Editing a minibinder against an actinomycete methyltransferase domain protein

The target is a methyltransferase type 11 domain-containing protein from Actinomycetes, possibly one domain of the full protein.

Target sequence: MTVPGPPREDVFADVAAAVLGPGPHSGADLLDVLAQMPAHPVDVVRAGDDLLPRLAHENGLEAALNAARLALRPGGLLVAAVPELDRLRRLRPTAPPPRVSGRGEARQVTVQLWDWAEDGSSYGLEVLQLARSAGRWELVRSVATRHQVLSKEQISEALTGAGFAAVQRLSPKEAGHPLPVWVAVAP

Starting minibinder, 68 residues: HLEGKSKAEHDEIFREAHKKIHRKQGLDPDGDMNYDPDDDIDFSNPDQYNDFVDRHWPAVVDKKLGRR

Structure prediction before any mutation:
């Protein structure tokens, strides 16, 4: 198994440094902001992976983006990695190839099961992790979540609608990240 | 830095940031900011399809399992 690119935290810091100049920059994860607004505005709010599509499915995206904007100092950044899976609506994969890591009795298998809504507007994602123990495969973790399918146009409109002054998308190749990374400026 | 600036001034700051990002990744600093090679993926080609899905797999799966 090949793991591309640096850790997500390094990528977000690199993007922030390119836009805001060298750090250090104060920061908060969007989930933490939603739990409790920081006492002082921060330079950077980070949102990773599947968070924004999950919030969209729960009808909470607008409120979450507003909270991010309010947590930021003027000129601060929201930096968000967002899967843009509208490209898969036609093919609707249900079980991508499993991933195996480790060797021998230390092997682990990770399986993704996708459950697309009939109209393709959302999908459930169930992630299963199996580990080898005493010569048997055992299910050691199972997580299920649901997500709204978002296009880059929908993400851009959500950010602009939440009052961010400028919005930029970095492709995965540009960001050095498996997902596109969006950057939005708080007024 | 970005506070109190017009849209045109924001666009210039992002253009310069984009050049720095491209240099760090070994990409053309003057490359098209709006070009996304994922727009050229042929999803009827199984290799290109699997590569696209696999690329998204580690980020989503690792998050769900509590990895990084």
């Amino acid at each position: 198994m090949t793991v591309p690119g640096p850790p997500r935290e390094d990528v977000f810091a690199d993007v922030a440094a390119a836009v805001l100049g060298p750090g250090p920059h104060s920061g908060a994860d969007l989930l933490d902001v939603l739990a409790q607004m920081p006492a002082h505005p921060v330079d950077v709010v980070r949102a990773g992976d599947d968070l924004l599509p999950r919030l969209a499915h729960e009808n909470g995206l607008e409120a979450a983006l507003n909270a991010a904007r309010l947590a930021l100092r003027p000129g601060g950044l929201l930096v968000a990695a967002v899967p843009e899976l509208d490209r898969l609506r036609r093919l609707r994969p249900t079980a991508p190839p499993p991933r195996v890591s480790g060797r021998g009795e230390a092997r682990q298998v990770t399986v993704q099961l996708w459950d697309w809504a009939e109209d393709g507007s959302s999908y459930g994602l169930e992630v299963l992790q199996l580990a080898r123990s005493a010569g048997r495969w055992e299910l050691v973790r199972s997580v299920a979540t649901r997500h709204q399918v978002l296009s880059k146009e929908q993400i851009s409109e959500a950010l602009t609608g939440a009052g961010f002054a400028a919005v930029q998308r970095l492709s995965p190749k540009e960001a050095g990240h498996p997902l596109p990374v969006w950057v939005a400026v708080a007024p | 830095h970005l506070e109190g600036k017009s849209k045109a001034e924001h666009d210039e700051i992002f253009r310069e940031a984009h050049k720095k990002i491209h240099r760090k990744q070994g990409l053309d600093p003057d490359g098209d900011m709006n070009y996304d090679p994922d727009d050229d993926i042929d999803f009827s080609n199984p290799d290109q399809y699997n590569d696209f899905v696999d690329r998204h797999w580690p980020a989503v799966v690792d998050k769900k399992l509590g990895r990084r």

The site is broad. The binder's first helix lies against target A18, V19, L170 and E174, its middle loop passes target R87, and its second helix reaches from target L88 toward V127 and D50. All structures and binding outcomes here come from computation, not measurement. Each design is compared with its parent, the best design so far.

1. Is the A17L/K20E/K63E design a weaker or stronger partner for the target? Neither, by prediction. In the first helix, binder L17 keeps target V19 but leaves A18, which binder E20 now only grazes. In the second, binder E63 trades contact with target D49 for a salt bridge to R8, but sits near the like-charged D50. Gains and losses may cancel, and the parent stays.

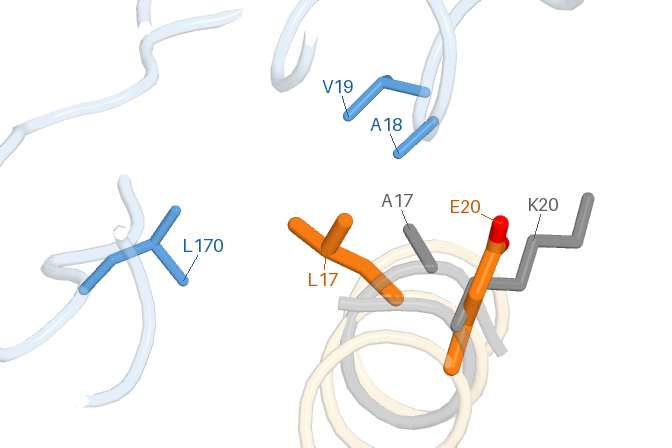
A17L/K20E beside target A18, V19 and L170, with old side chains gray, new ones orange and target residues blue. The close-ups each come from a single predicted structure, whose polar contacts are dashed; the text follows the consensus of the predictions, so the two can differ.

2. Does L2Y enhance affinity, reduce it or leave it alone? It is predicted to be neutral. The binder's leucine, in the opening loop, rests on target G75 and V185, whereas tyrosine finds no lasting partner. That packing seems dispensable, and the edit is not kept.

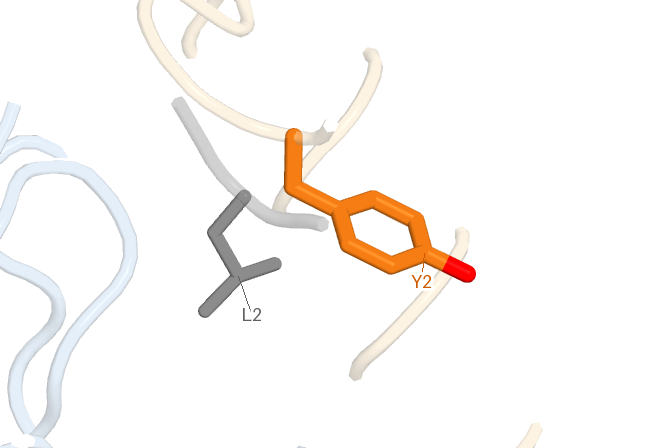
L2Y, with the old binder laid onto the new pose and no target residue near enough to draw.

3. Does K63R push affinity up or down? Neither direction, as modelled. Arginine lies against target D49 as lysine does and adds a salt bridge, while binder V61 loses target V127. The extra charge pair brings no net benefit, so the parent stands.

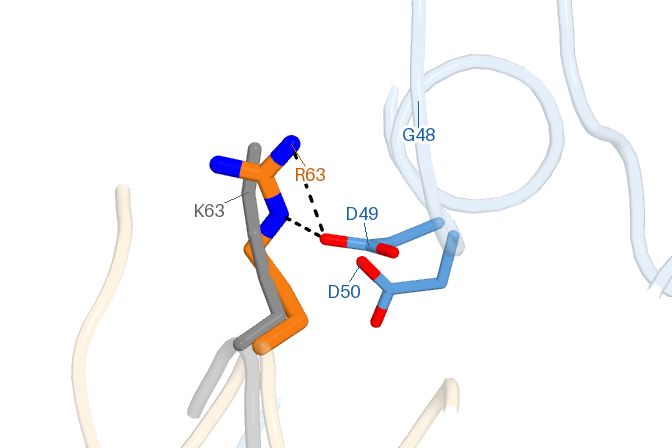
K63R beside target G48, D49 and D50.

4. Does H1G make a weaker or stronger partner? Apparently neither, in the prediction. The binder's first residue has no stable target contact as histidine or glycine. Binder V53 slips off target P96 without evident cost, and the parent is unchanged.

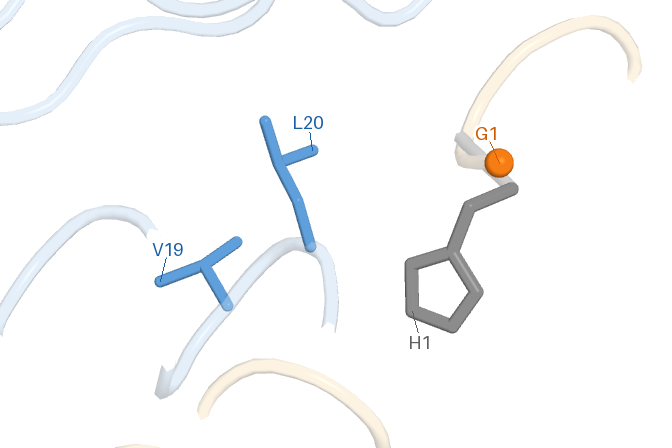
H1G with target V19 and L20.

5. How should F52V/W57H/V61I be classed for affinity? As neutral, by computation. Along the second helix, the smaller V52 gives up target R87 and L88. Binder H57 keeps target Q112, adds T110 and hydrogen-bonds to R99, while binder I61 holds target V127 but loses Q112. These changes may offset one another, and none is carried forward.

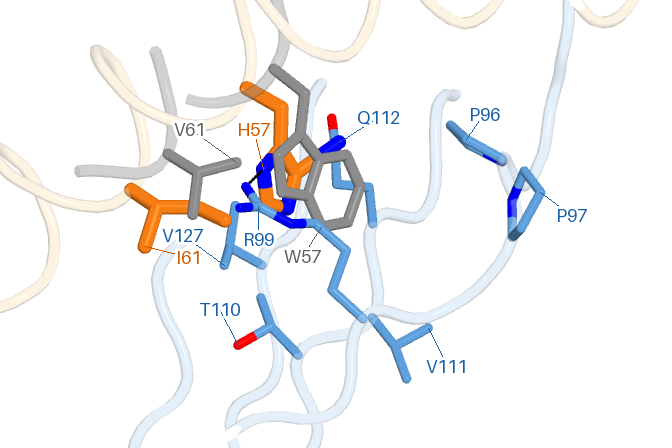
W57H/V61I among target R99, T110, Q112 and V127.

6. Which way does K24L move affinity? Neither way, the prediction suggests. This first-helix residue still touches target D14, but leucine cannot form lysine's salt bridge. Binder Q25 gains target E174, and binder D54 loses its bridge to target R99. Neither bridge looks essential here, and the parent stays.

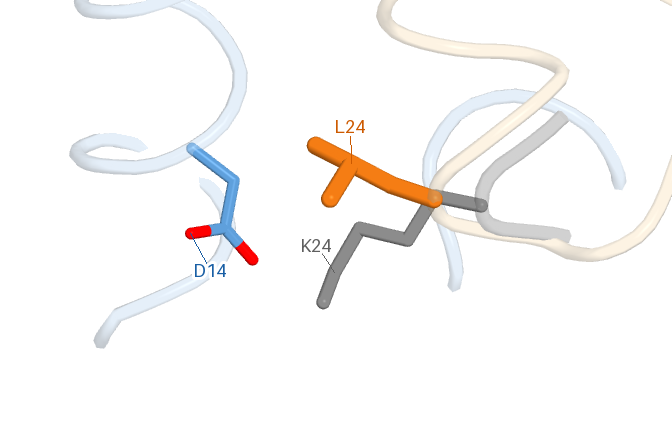
K24L beside target D14.

7. Is the I21L design a weaker or stronger partner? Stronger, by prediction. Binder I21, in the first helix, sits against target A18 and L170. Leucine keeps both and also reaches target V15. Branching farther from the backbone probably fits this nonpolar patch better. Although the binder's opening loop loses target P74 and V185, this design becomes the parent.

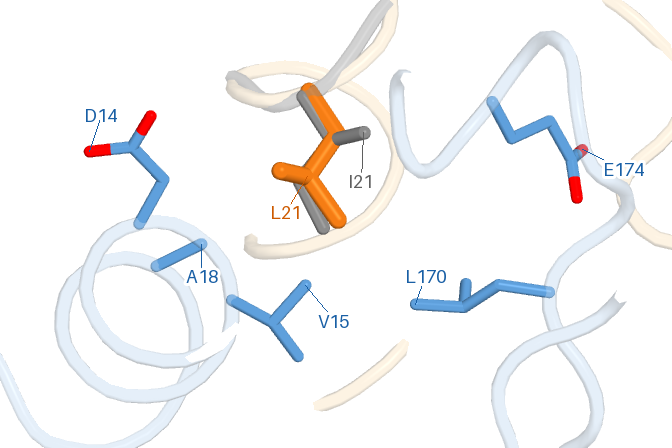
I21L among target D14, V15, A18, L170 and E174.

8. Is V53M enhancing, reducing or neutral for affinity? Enhancing, as modelled. In the second helix, valine touches target P96 and W114, while methionine touches only W114. Binder I41 gains a backbone hydrogen bond to target R87, and binder K63 a salt bridge to target D49, but binder D39 and F52 lose contacts. These mixed changes do not clearly explain the gain. V53M is carried forward.

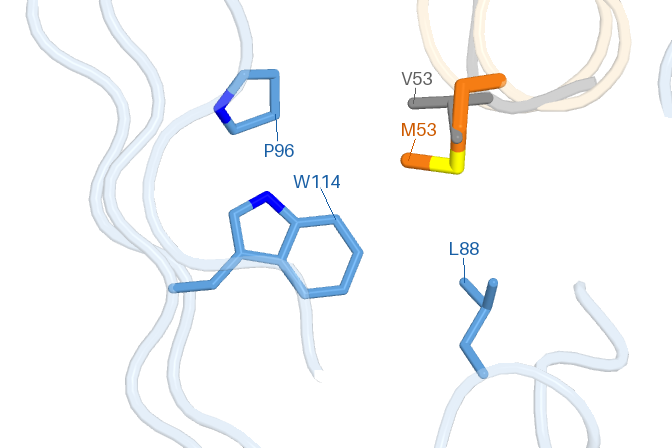
V53M with target L88, P96 and W114.

9. Does D39G raise or lower affinity? The computed affinity holds about level. Glycine removes the middle loop's salt bridge to target K152 and only brushes R87. Binder Y35 meanwhile meets target K173 and forms backbone hydrogen bonds with S171 and E174, which may compensate. The parent keeps D39.

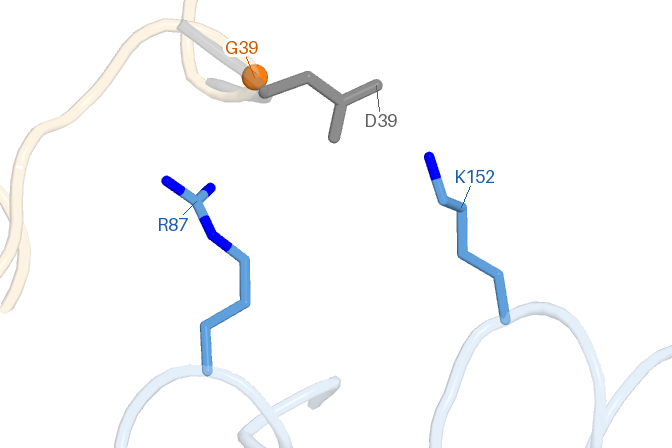
D39G with target R87 and K152.

10. Does H18M/Q25N/F43E make a weaker or stronger partner? Far weaker, by prediction. In the first helix, M18 keeps target L170 and exchanges Q168 for E174, while binder N25 hydrogen-bonds to the backbone of target E174 in place of glutamine's packing. In the loop, E43 gains a salt bridge to target R87 and touches L91, but loses L88. Putting a charge where an aromatic ring meets leucine could be costly, though no single edit can be blamed. All are dropped.

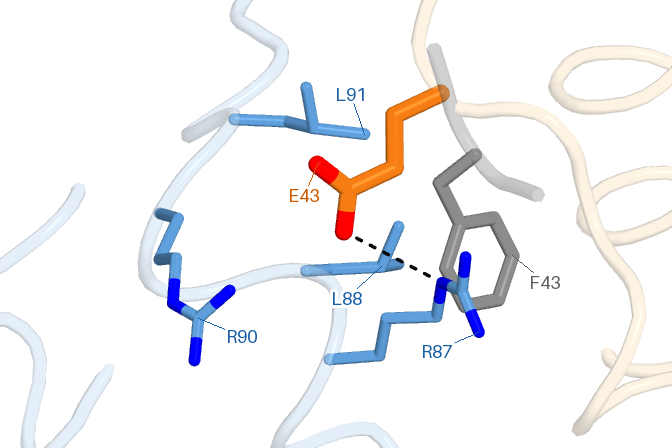
F43E among target R87, L88, R90 and L91.

11. How does Q25R rate for affinity? Neutral, in the model. Arginine retains glutamine's contact with target E174, adds G176, forms a salt bridge with D14 and hydrogen-bonds to the target backbone at E174 and A175. The contacts do not explain why this richer network brings no gain. The parent stands.

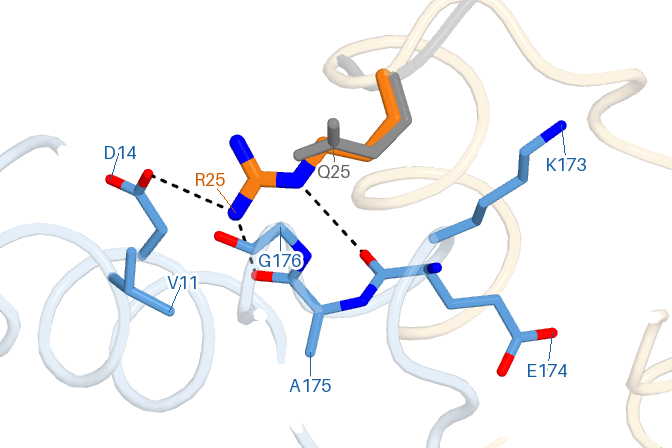
Q25R with target D14, E174, A175 and G176.

12. Does L27H push affinity up or down? Sharply down, as predicted. Leucine, just past the binder's first helix, lies against target K173 and E174, while histidine keeps only K173. Binder H22 loses its hydrogen bond to target E174, binder Q25 its packing there, and binder K24 its bridge to target D14. The more polar ring may unsettle this whole end of the helix, and L27 stays.

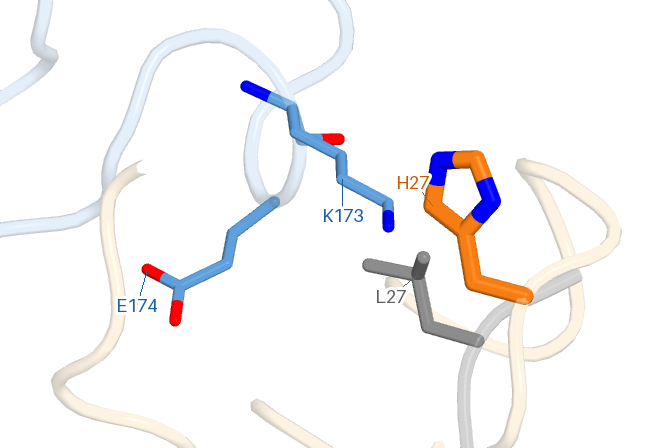
L27H beside target K173 and E174.

13. Is the P58E design a weaker or stronger partner? It is expected to be stronger. Proline only skims target R99, whereas glutamate settles against target P178. Binder F52 and M53 also gain target L88, and binder F43 gains target L91, though binder Y49 leaves L88 and binder K63 loses its salt bridge. Proline interrupts helical hydrogen bonding, so its removal may seat the second helix better. P58E joins the parent.

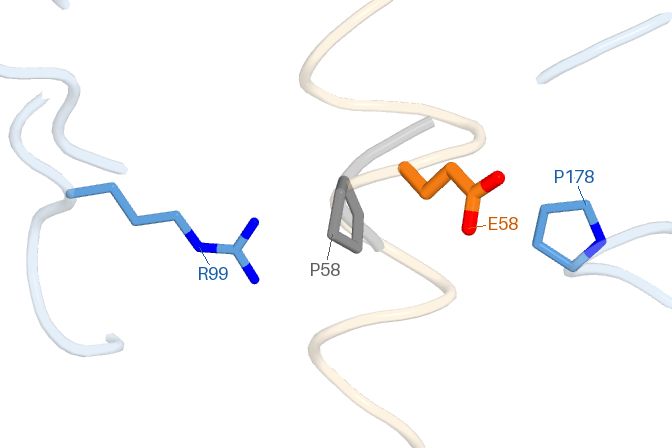
P58E with target R99 and P178.

14. Does A59L enhance affinity, reduce it or leave it alone? It reduces the predicted affinity. The second helix's small alanine fits against target P178 and L179. Leucine keeps L179 and reaches target D49 and H177 but loses P178, and binder H56 leaves target L85. The added bulk plausibly shifts the helix, and the edit is dropped.

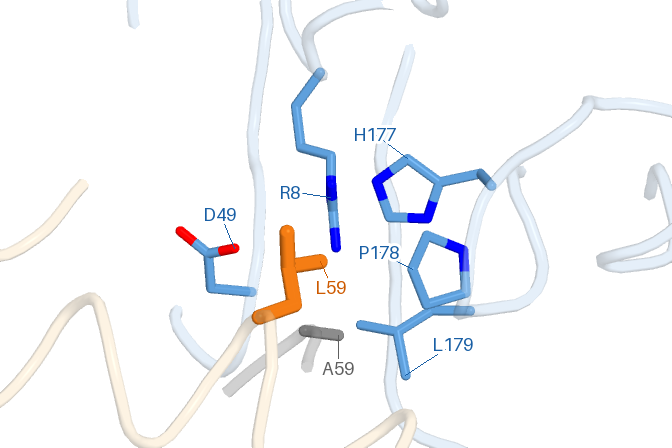
A59L among target D49, H177, P178 and L179.

15. Which way does K63N move affinity? Neither way, as computed. Asparagine touches target D49 just as lysine does. Together with the arginine and glutamate designs, this suggests that charge matters little at binder position 63. The parent stays.

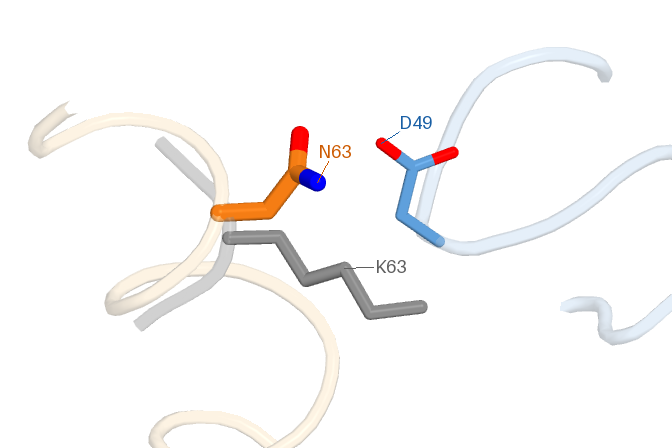
K63N beside target D49.

16. Does H1G/H22R/M33P make a weaker or stronger partner? Stronger, the prediction indicates. In the first helix, R22 replaces histidine's hydrogen bond to target E174 with a salt bridge. Binder H18 gains a hydrogen bond to target Q168 and contact with E174, though binder L27 leaves E174. Binder position 1 remains free of the target, and loop position 33 only skirts it. H1G alone is neutral in an earlier parent, and the new charge pair is a plausible cause, but proline could also help by stiffening the loop. All three edits are kept.

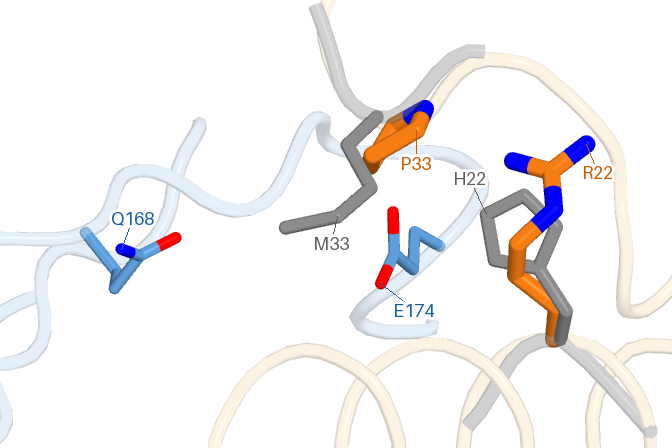
H22R/M33P with target Q168 and E174.

The best design overall carries H1G/I21L/H22R/M33P/V53M/P58E. It is predicted to bind far better than the start, with a confidently modelled interface.

Final sequence: GLEGKSKAEHDEIFREAHKKLRRKQGLDPDGDPNYDPDDDIDFSNPDQYNDFMDRHWEAVVDKKLGRR

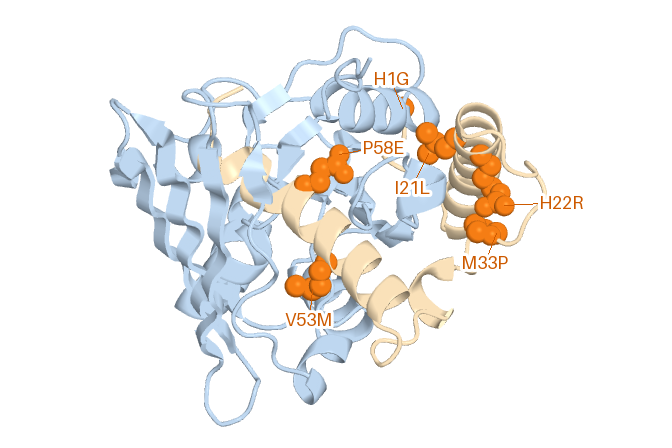
The whole final complex, target pale blue and binder pale orange, with side chains that differ from the start as orange spheres.

What does this target want from a binder? On the first helix, the predictions favor nonpolar F14 and L21, the leucine fitting target V15, A18 and L170, and probably a positive R22 facing target E174. In the loop, they favor hydrophobic L27 against target K173 and F43 against target R87, L88 and L91. On the second helix, they favor M53 by target L88 and W114, glutamate over proline at 58, and a small A59 against target P178 and L179. They disfavor histidine at binder position 27, leucine's bulk at 59 and the H18M/Q25N/F43E combination. Binder positions 1, 2, 24, 39 and 63 tolerate the edits tried, and an added salt bridge at 25 or 63 brings no predicted gain.